Mutating an antibody Fv against a Slackia cytoplasmic protein

The target was a cytoplasmic protein from Slackia, or possibly one domain of it, and the site was a mixed surface of helix, strand and loop. All structures and outcomes here were computed, so each change in binding is a prediction rather than a measurement.

Target sequence: MFSRFLESEHQARKDAVDQMVLDTHSRCIRNREALQHVDRCGCFYCLAIFDPQEIEEWIEDEGGDTALCPRCEIDSVLPESDEYPLTKDFLRRMYDHWF

Starting Fv: VH: QVQLVQSGAEVKKPGASVKVSCKASGYTFTSYFMHWVRQAPGQGLEWMGRIRPSYSLIKYAPRLQDRVTMTRDTSTSTVYMELSSLRSEDTAVYYCARLEFFSEDYWGQGTTVTVSS VL: DVVMTQSPLSLPVTLGQPASISCKSSQSLDDSDAPSTLNWFQQRPGQSPRRLIYEFSKRDSGVPDRFSGSGSGTDFTLKISRVEAEDVGVYYCMQLDPVLSTFGQGTRLEIK

In silico complex, binder last:
């Protein structure tokens, strides 16, 4: 019983992180405006965390521009946000799911 | 299962072009890099470049950038590598490969290109 | 360009004995600003290459645990603890980078 309770808590935390990974993906698309209003961003392909002012290349998408990572040129840049932690651990979880 | 199936062997004359295809299956084609690597007879592996099929994000090895072109067709999940102005030194086996930082690699079977007069 | 230099280029080994292959990069690969990783590939005679080691020291699925990768910065090593007959082939280190990747020259492993 105690062992099942601990496993249930671990599974609930994993499920919440999995949902956050799913919900966060849209923030790497059409994000030029969001990136202009934050001090940090991160790439979930190469796991770099950097200043949005370093972004030099953009893809024109329907409805807005999408950033390319200045380190690896992949369109997987997330602006910092209160909705998810901008850490290498979280970026690696994004990588593991989306790549 | 992931599979990369390449087009058949080619024999070309100096000055011609060759276009090798690599058809991917078993994964989301547009989400991953595809690399091209060649190997001349008795020689080592030489990286030629890579493409991410979404948006055609392409990088070429500087040594080859003037002669190599990579393209893709998302409707057939196929990547192409074209090498122009062929020389005898371009005789090699050409491989496509899905190479990733943290994910498993997959290789095509290789395509032999022979350049002879 | 990052130059990858392997030694030795030819490695005759007695069956059951250990083997060690060195790879040296012209630039550090594990700098936090560099997105490069170090990888090791095996190419058996007549076959396509197969990755053994990724992310410096991690073994790919299905790779026997007699293979191990180590090293950091500019100096890397592939070790085979006990060479088997099926290990004959050429071994390549590779720095995998999103912009420009490069292979070492290869090390031919033979049973003497």
């Amino acid at each position: 019983m105690f062992s099942r309770f601990l496993e249930s808590e671990h599974q609930a935390r994993k499920d919440a992180v999995d949902q956050m990974v799913l919900d966060t993906h849209s923030r790497c698309i059409r994000n030029r405006e969001a990136l202009q209003h934050v001090d940090r961003c991160g790439c979930f392909y190469c796991l770099a965390i950097f200043d949005p002012q370093e972004i030099e290349e953009w893809i024109e998408d329907e409805g807005g521009d999408t950033a390319l990572c200045p380190r690896c040129e992949i369109d997987s840049v997330l602006p910092e946000s209160d909705e998810y932690p901008l850490t290498k651990d979280f970026l690696r979880r994004m990588y593991d799911h989306w790549f | 299962q992931v599979q990369l199936v390449q087009s058949g062997a080619e024999v070309k004359k100096p000055g011609a072009s060759v276009k090798v295809s690599c058809k991917a299956s078993g994964y989301t084609f547009t989400s991953y890099f595809m690399h091209w690597v060649r190997q001349a007879p008795g020689q080592g592996l030489e990286w030629m470049g890579r493409i991410r099929p979404s948006y055609s994000l392409i990088k070429y090895a500087p040594r080859l950038q003037d002669r190599v072109t990579m393209t893709r067709d998302t409707s057939t999940s196929t990547v192409y590598m074209e090498l122009s102005s062929l020389r005898s030194e371009d005789t090699a086996v050409y491989y496509c490969a899905r190479l990733e930082f943290f994910s498993e690699d997959y290789w095509g079977q290789g395509t032999t290109v022979t350049v002879s007069s | 360009d990052v130059v990858m230099t392997q030694s030795p280029l030819s490695l005759p080994v007695t069956l059951g004995q250990p083997a060690s292959i060195s790879c040296k990069s012209s630039q550090s690969l594990d700098d936090s600003d560099a997105p490069s990783t170090l990888n090791w590939f095996q190419q058996r005679p007549g076959q396509s290459p197969r990755r053994l080691i990724y992310e410096f020291s991690k073994r790919d699925s299905g790779v026997p645990d007699r293979f191990s990768g180590s090293g950091s910065g500019t100096d890397f090593t592939l070790k085979i603890s006990r060479v088997e007959a099926e290990d004959v082939g050429v071994y390549y280190c590779m720095q995998l980078d999103p912009v420009l990747s490069t292979f070492g020259q290869g090390t031919r492993l033979e049973i003497k």

Numbering is sequential along each chain, not by an antibody scheme. Antibody residues are marked heavy or light, and unmarked residues belong to the target.

At the start, CDR-H3 lay against a largely hydrophobic patch formed by Y45, L47, R92 and Y95. CDR-H2 faced a loop where acidic E73 and D75 flank I74, and heavy Y32 rested on the terminal F99. Each design was made from the best one so far, called the template.

The first design combined heavy F102R/S103K with light P35R/S36N. Heavy F102 had sat against L47, R92 and Y95, heavy S103 had grazed Y95, light P35 had grazed C46, and light S36 had no regular partner. The modelled interaction got weaker, and the starting Fv remained the template. No reliable pose emerged, but positive charges placed near R92, at the cost of an aromatic ring, were a plausible cause.

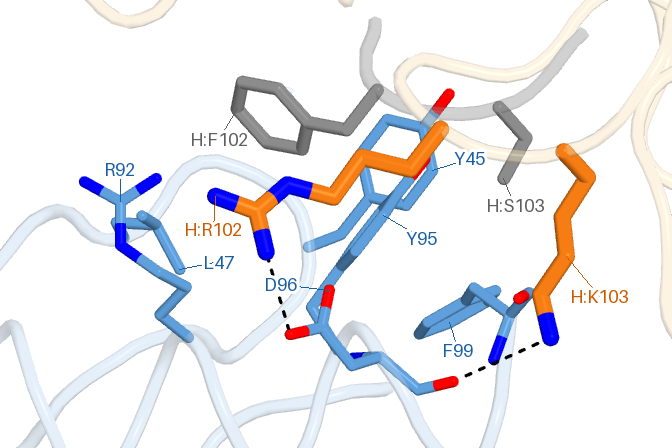
Heavy F102R/S103K near L47, R92 and Y95, with old side chains in gray, new ones in orange and target residues in blue. The close-ups each come from a single predicted structure, whose polar contacts are dashed; some don't hold up in repeat predictions, and the text doesn't count them.

Next came heavy R52L/L57R. Heavy R52 had leaned on I74 and formed a salt bridge with D75, while heavy L57 had only brushed E73. The modelled interaction got stronger, and this became the template. Heavy L52 kept the I74 contact, heavy R57 paired with the target's E57 and E73, and light P35 settled against R71. The relocated charge probably more than repaid the lost bridge to D75, although neither mutation was tested alone.

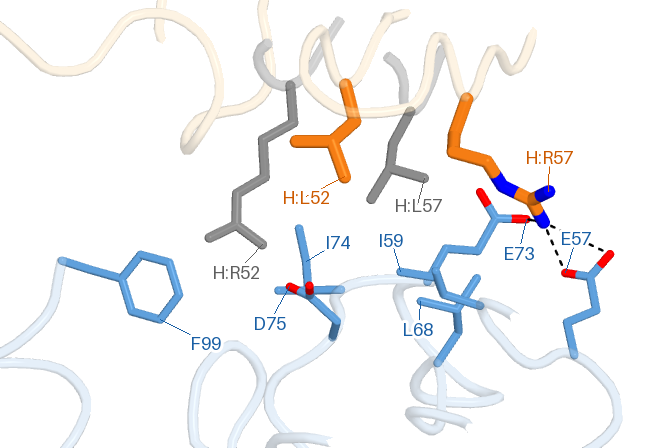
Heavy R52L/L57R with target residues E57, E73, I74 and D75.

Heavy R57L was then paired with light S36N, changing the arginine that bridged to E57 and E73 and a serine with no lasting contact. This made the modelled interaction much weaker. Heavy L57 lay against E73, and light N36 found no partner. With heavy position 52 already leucine, CDR-H2 had probably given up too much positive charge for this acidic surface.

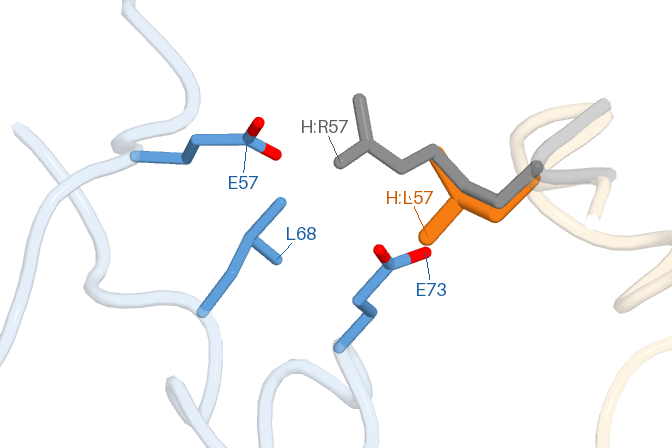
Heavy R57L beside target residues E57, L68 and E73.

Heavy F101A/F102R replaced the adjacent rings of CDR-H3, the first of which had covered Y45 and C46, the second L47, R92 and Y95. A much weaker modelled interaction followed, and the Fv could not be placed with confidence. Alanine is small and arginine is charged, so presumably neither could stand in for a broad nonpolar face.

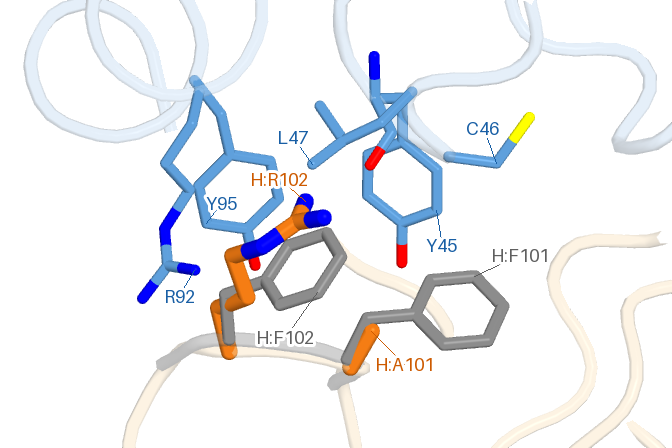
Heavy F101A/F102R laid onto the template's pose, near Y45, C46, L47, R92 and Y95.

The fifth design carried heavy F33T/L52I/F101H and light Y54D. Heavy F33 had contacted Y45 and I74, heavy L52 had met I74, heavy F101 had covered Y45 and C46, and light Y54 had skimmed R92. The modelled interaction became much weaker. There was no dependable pose to inspect, though smaller, more polar side chains around Y45 may have eroded the hydrophobic packing.

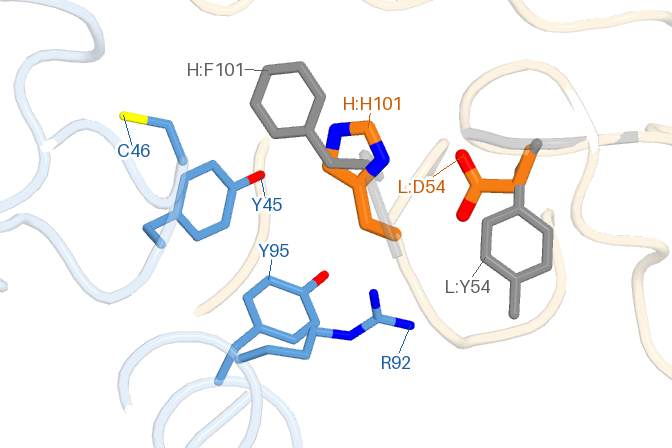
Heavy F101H and light Y54D laid onto the template's pose, with Y45, C46, R92 and Y95.

Heavy S31W/E100I/S103V went in with light P98V. In the template, heavy E100 hydrogen-bonded to Y45 and Y95, heavy S103 bonded to Y95, heavy S31 grazed F99, and light P98 lay against R71 and C72. Again the modelled interaction was much weaker, with no trustworthy pose. Branched nonpolar side chains may have fitted poorly beside the target's tyrosine hydroxyls, but the other mutations could equally have been responsible.

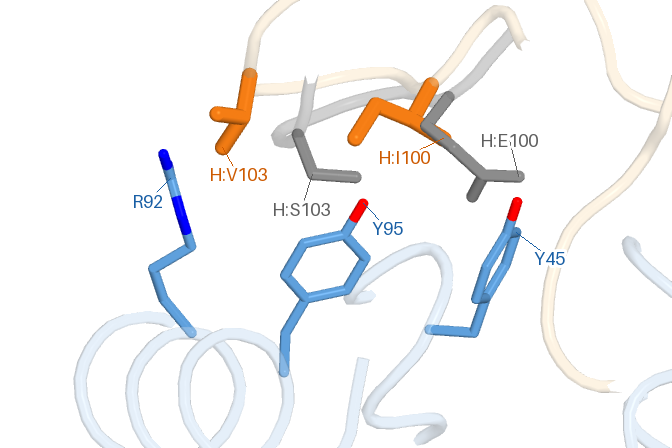
Heavy E100I/S103V beside Y45, R92 and Y95.

Heavy S31W/R57L/F102R and light P35R followed. Heavy S31 had been just within reach of F99, heavy R57 had bridged to E57 and E73, heavy F102 had covered L47, R92 and Y95, and light P35 had met C46 and R71. The modelled interaction weakened sharply, and the pose was uncertain. Disturbing the acidic and hydrophobic patches together was a likely reason.

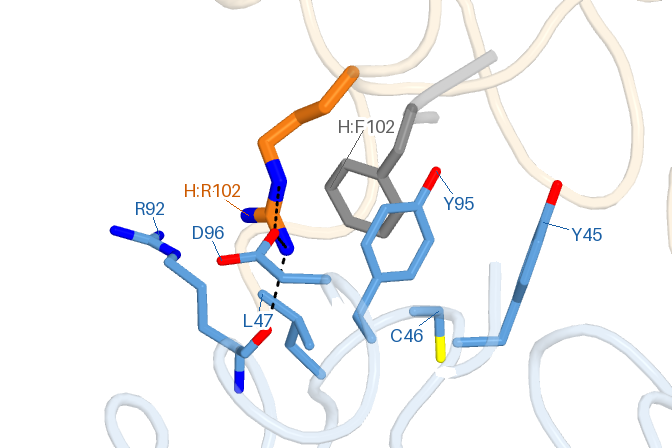
Heavy F102R among Y45, L47, R92 and Y95.

The eighth design joined heavy L52P, at a leucine touching I74, to light P35L, at the proline touching C46 and R71. The modelled interaction came out weaker. In a shifted pose, light L35 met C46 and L47 and made a backbone hydrogen bond with C46, but heavy P52 hardly reached I74. Heavy R50 traded its E73 salt bridge for a bond to the C72 backbone, and heavy Y55 lost its contact with I59 and its bond to D75. The losses in CDR-H2 apparently outweighed the gains.

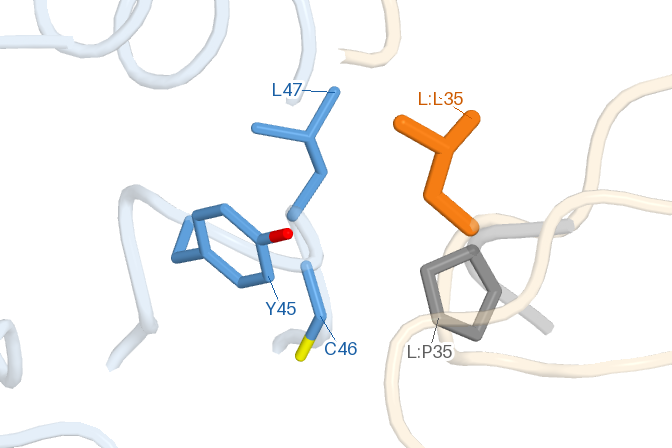
Light P35L near Y45, C46 and L47, with the template laid onto the new pose.

Heavy S54K/R57L changed a serine with no regular partner and the arginine paired with E57 and E73. The modelled interaction grew stronger, and the design was carried forward as the template. Heavy K54 formed a salt bridge with D75, while heavy L57 rested on E73. Since heavy R57L had fared badly in the third design, the lysine was the likely source of the gain. CDR-H2 seemed to need positive charge, but could supply it from different positions.

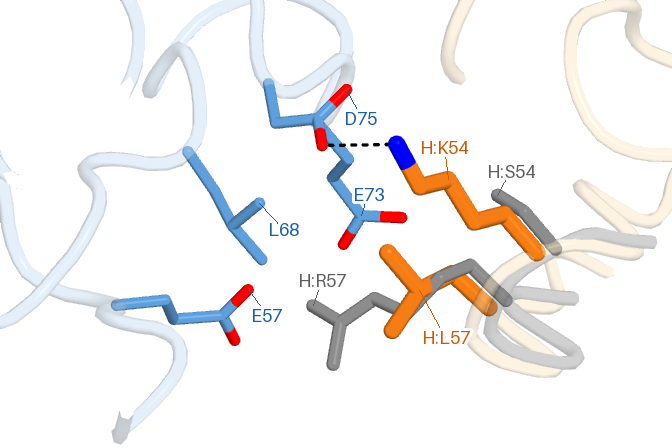
Heavy S54K/R57L with target residues E57, L68, E73 and D75.

On this template, heavy R50N/F102R replaced an arginine bridged to E73 and the ring lying on L47, R92 and Y95. The result was a much weaker modelled interaction with no settled pose. Either the lost charge pair or the lost ring could have accounted for it.

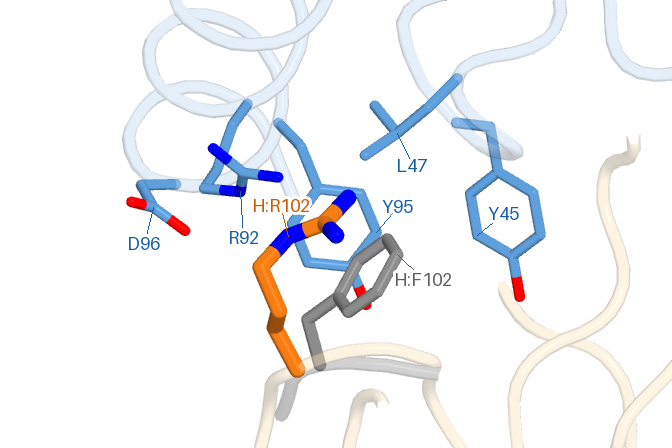
Heavy F102R facing L47, R92, Y95 and D96.

In heavy L52Y/K54S/F101K/F102R, the outgoing leucine had touched I74, the lysine had paired with D75, and the phenylalanines had spanned Y45, C46, L47, R92 and Y95. The modelled interaction got much weaker, and no convincing placement was found. In effect, positive charge had moved from the acidic loop to the hydrophobic patch, which probably suited neither.

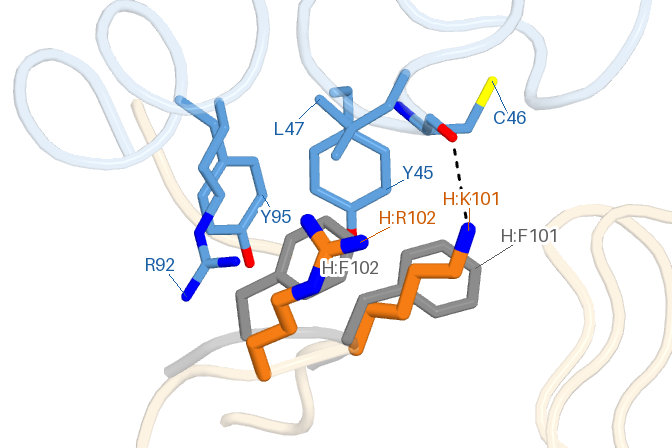
Heavy F101K/F102R against Y45, C46, L47, R92 and Y95.

The twelfth design was heavy F33L/F101L/F102I with light D33Y. Heavy F33 had lain on Y45 and I74, the CDR-H3 rings had covered the hydrophobic patch, and light D33 had shared a backbone hydrogen bond with R71. The modelled interaction was much weaker. Yet both leucines kept the old partners, light Y33 lay against R71, and heavy I102 still met R92 and Y95, though no longer L47. Heavy R50 also lost its bridge to E73. These contacts hardly explained so large a drop, but aliphatic side chains may have filled the hydrophobic patch less well than rings.

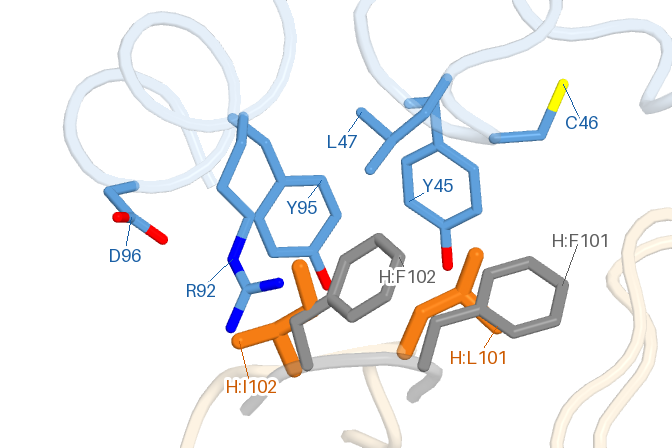
Heavy F101L/F102I with Y45, C46, L47, R92 and Y95.

Heavy K54E/E100S/F102R was combined with light D33S. Heavy K54 had bridged to D75, heavy E100 had bonded to Y45 and Y95, heavy F102 had sat on L47, R92 and Y95, and light D33 had bonded to R71. Here too the modelled interaction weakened greatly, leaving the pose unresolved. Repulsion was a reasonable suspect, with glutamate introduced near D75 and arginine near R92.

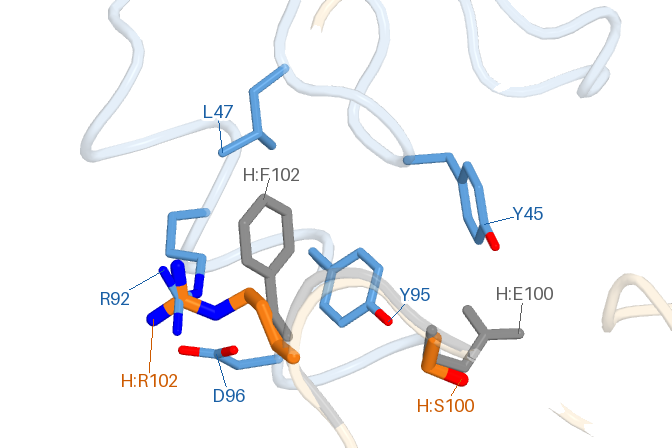
Heavy E100S/F102R laid onto the template's pose, near Y45, L47, R92 and Y95.

Heavy S31K/R50E altered the serine at the edge of F99 and the arginine paired with E73. It gave a much weaker modelled interaction and no reliable structure. The charge reversal probably turned attraction to E73 into repulsion, although a cost from the lysine could not be excluded.

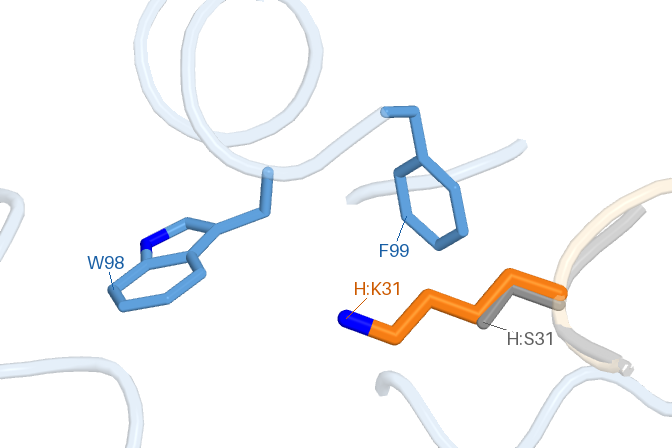
Heavy S31K laid onto the template's pose, beside W98 and F99.

Then came heavy Y55D/E100S/F101P/S103R. Heavy Y55 had lain across I59 and L68 and bonded to D75, heavy E100 had bonded to Y45 and Y95, heavy F101 had covered Y45 and C46, and heavy S103 had bonded to Y95. The modelled interaction turned much weaker, and the placement was doubtful. Aspartate may have been repelled by D75, and proline may have distorted CDR-H3.

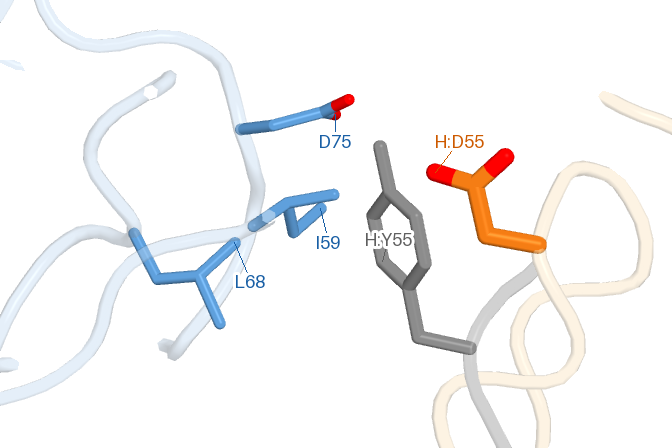
Heavy Y55D next to I59, L68 and D75.

The sixteenth design was heavy Y32F/F33R/R50Q/L57F. Heavy Y32 had rested on F99, heavy F33 on Y45 and I74, and heavy L57 on E73, which also paired with heavy R50. The modelled interaction got much weaker. Heavy F32 stayed on F99 and heavy F57 met L68. Heavy R33 kept I74 and bonded to the C72 backbone but left Y45, and heavy Q50 held nothing steadily. Those losses at Y45 and E73 were the likeliest causes.

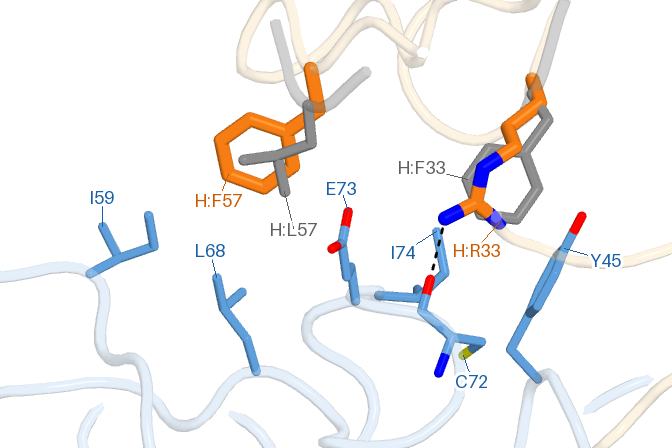
Heavy F33R/L57F with Y45, L68, C72, E73 and I74.

Heavy F33I/L52R/E100G was made together with light A34G. Heavy F33 had contacted Y45 and I74, heavy L52 had touched I74, heavy E100 had bonded to Y45 and Y95, and light A34 had no regular partner. The modelled interaction got stronger, making this the template. The pose shifted, with heavy R52 bridging to D75 and lying against I74 and F99. Heavy I33 kept Y45, heavy G100 only grazed Y95, and light G34 made no lasting contact. Heavy R50 moved from E73 to I74 and the C72 backbone, and heavy Y55 switched its hydrogen bond from D75 to D61. The restored arginine may have helped, and glycine may have avoided the cost of burying a charge, but the contributions could not be separated.

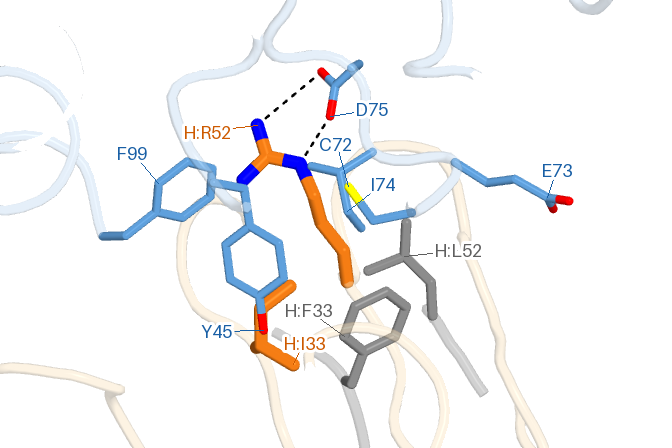
Heavy F33I/L52R among Y45, I74, D75 and F99.

Heavy Y32I/I33F/L57M was tried with light E55W. Heavy Y32 had sat on F99, heavy I33 on Y45, and heavy L57 on L68, I74 and D75, while light E55 had formed a salt bridge with R92. The modelled interaction became much weaker, with no credible pose. Losing the partner of R92 and the ring against F99 may both have mattered, whereas phenylalanine at heavy position 33 had been tolerated in earlier templates.

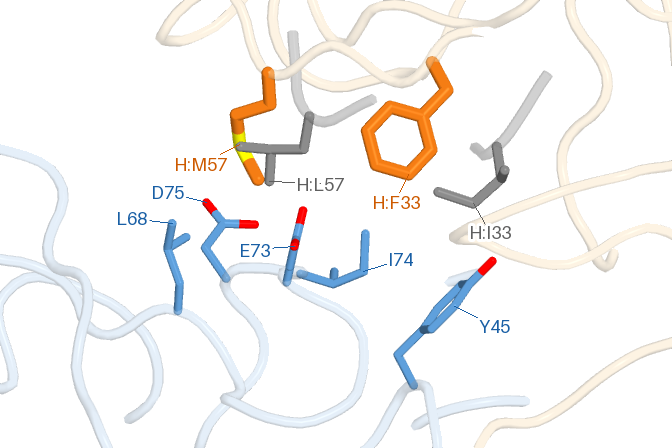
Heavy I33F/L57M near Y45, L68, I74 and D75.

The best design overall was the seventeenth, whose modelled interaction was much stronger than that of the starting Fv and whose interface was predicted with confidence. Its net mutations were heavy F33I/S54K/E100G and light A34G, since heavy R52 and heavy L57 had both returned.

Final Fv: VH: QVQLVQSGAEVKKPGASVKVSCKASGYTFTSYIMHWVRQAPGQGLEWMGRIRPKYSLIKYAPRLQDRVTMTRDTSTSTVYMELSSLRSEDTAVYYCARLGFFSEDYWGQGTTVTVSS VL: DVVMTQSPLSLPVTLGQPASISCKSSQSLDDSDGPSTLNWFQQRPGQSPRRLIYEFSKRDSGVPDRFSGSGSGTDFTLKISRVEAEDVGVYYCMQLDPVLSTFGQGTRLEIK

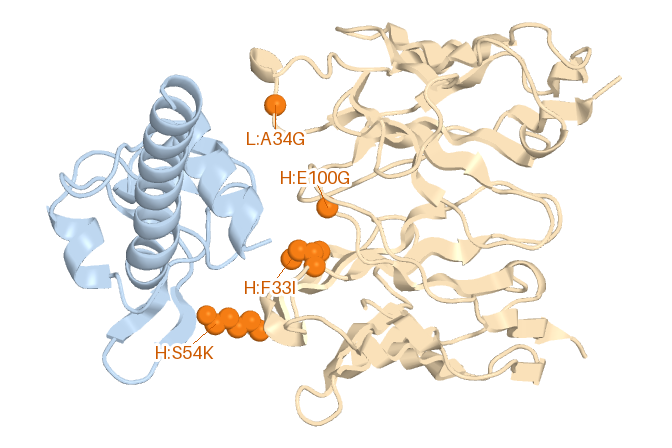
The whole final complex, with the target in pale blue, the Fv in pale orange and side chains that differ from the start as orange spheres.

The predictions favored a binder that met each part of this site with its own chemistry. Over Y45, L47, R92 and Y95 they favored phenylalanine at heavy positions 101 and 102, supported by a hydrophobic residue at heavy position 33. The hydrogen bonds of heavy E100 were dispensable, at least with glycine there in the final combination. Along E73, I74 and D75 they favored a basic CDR-H2, with heavy R52 and heavy K54 on D75, heavy K59 on E73 and heavy R50 at the C72 backbone, while heavy Y55 and heavy L57 covered I59 and L68. At the edges, the best design kept the ring of heavy Y32 on F99, acidic light E55 on R92, and nonpolar light P35, light P98 and light V99 around C46 and C72.

The predictions went against acidic residues facing the acidic loop, removal of CDR-H2 charge without replacement, and every design that changed heavy R50 or either CDR-H3 phenylalanine. Designs with arginine at heavy position 102, beside the target's R92, never gave a reliable pose. Because mutations always came in groups, these recurring patterns are a safer guide than any single substitution.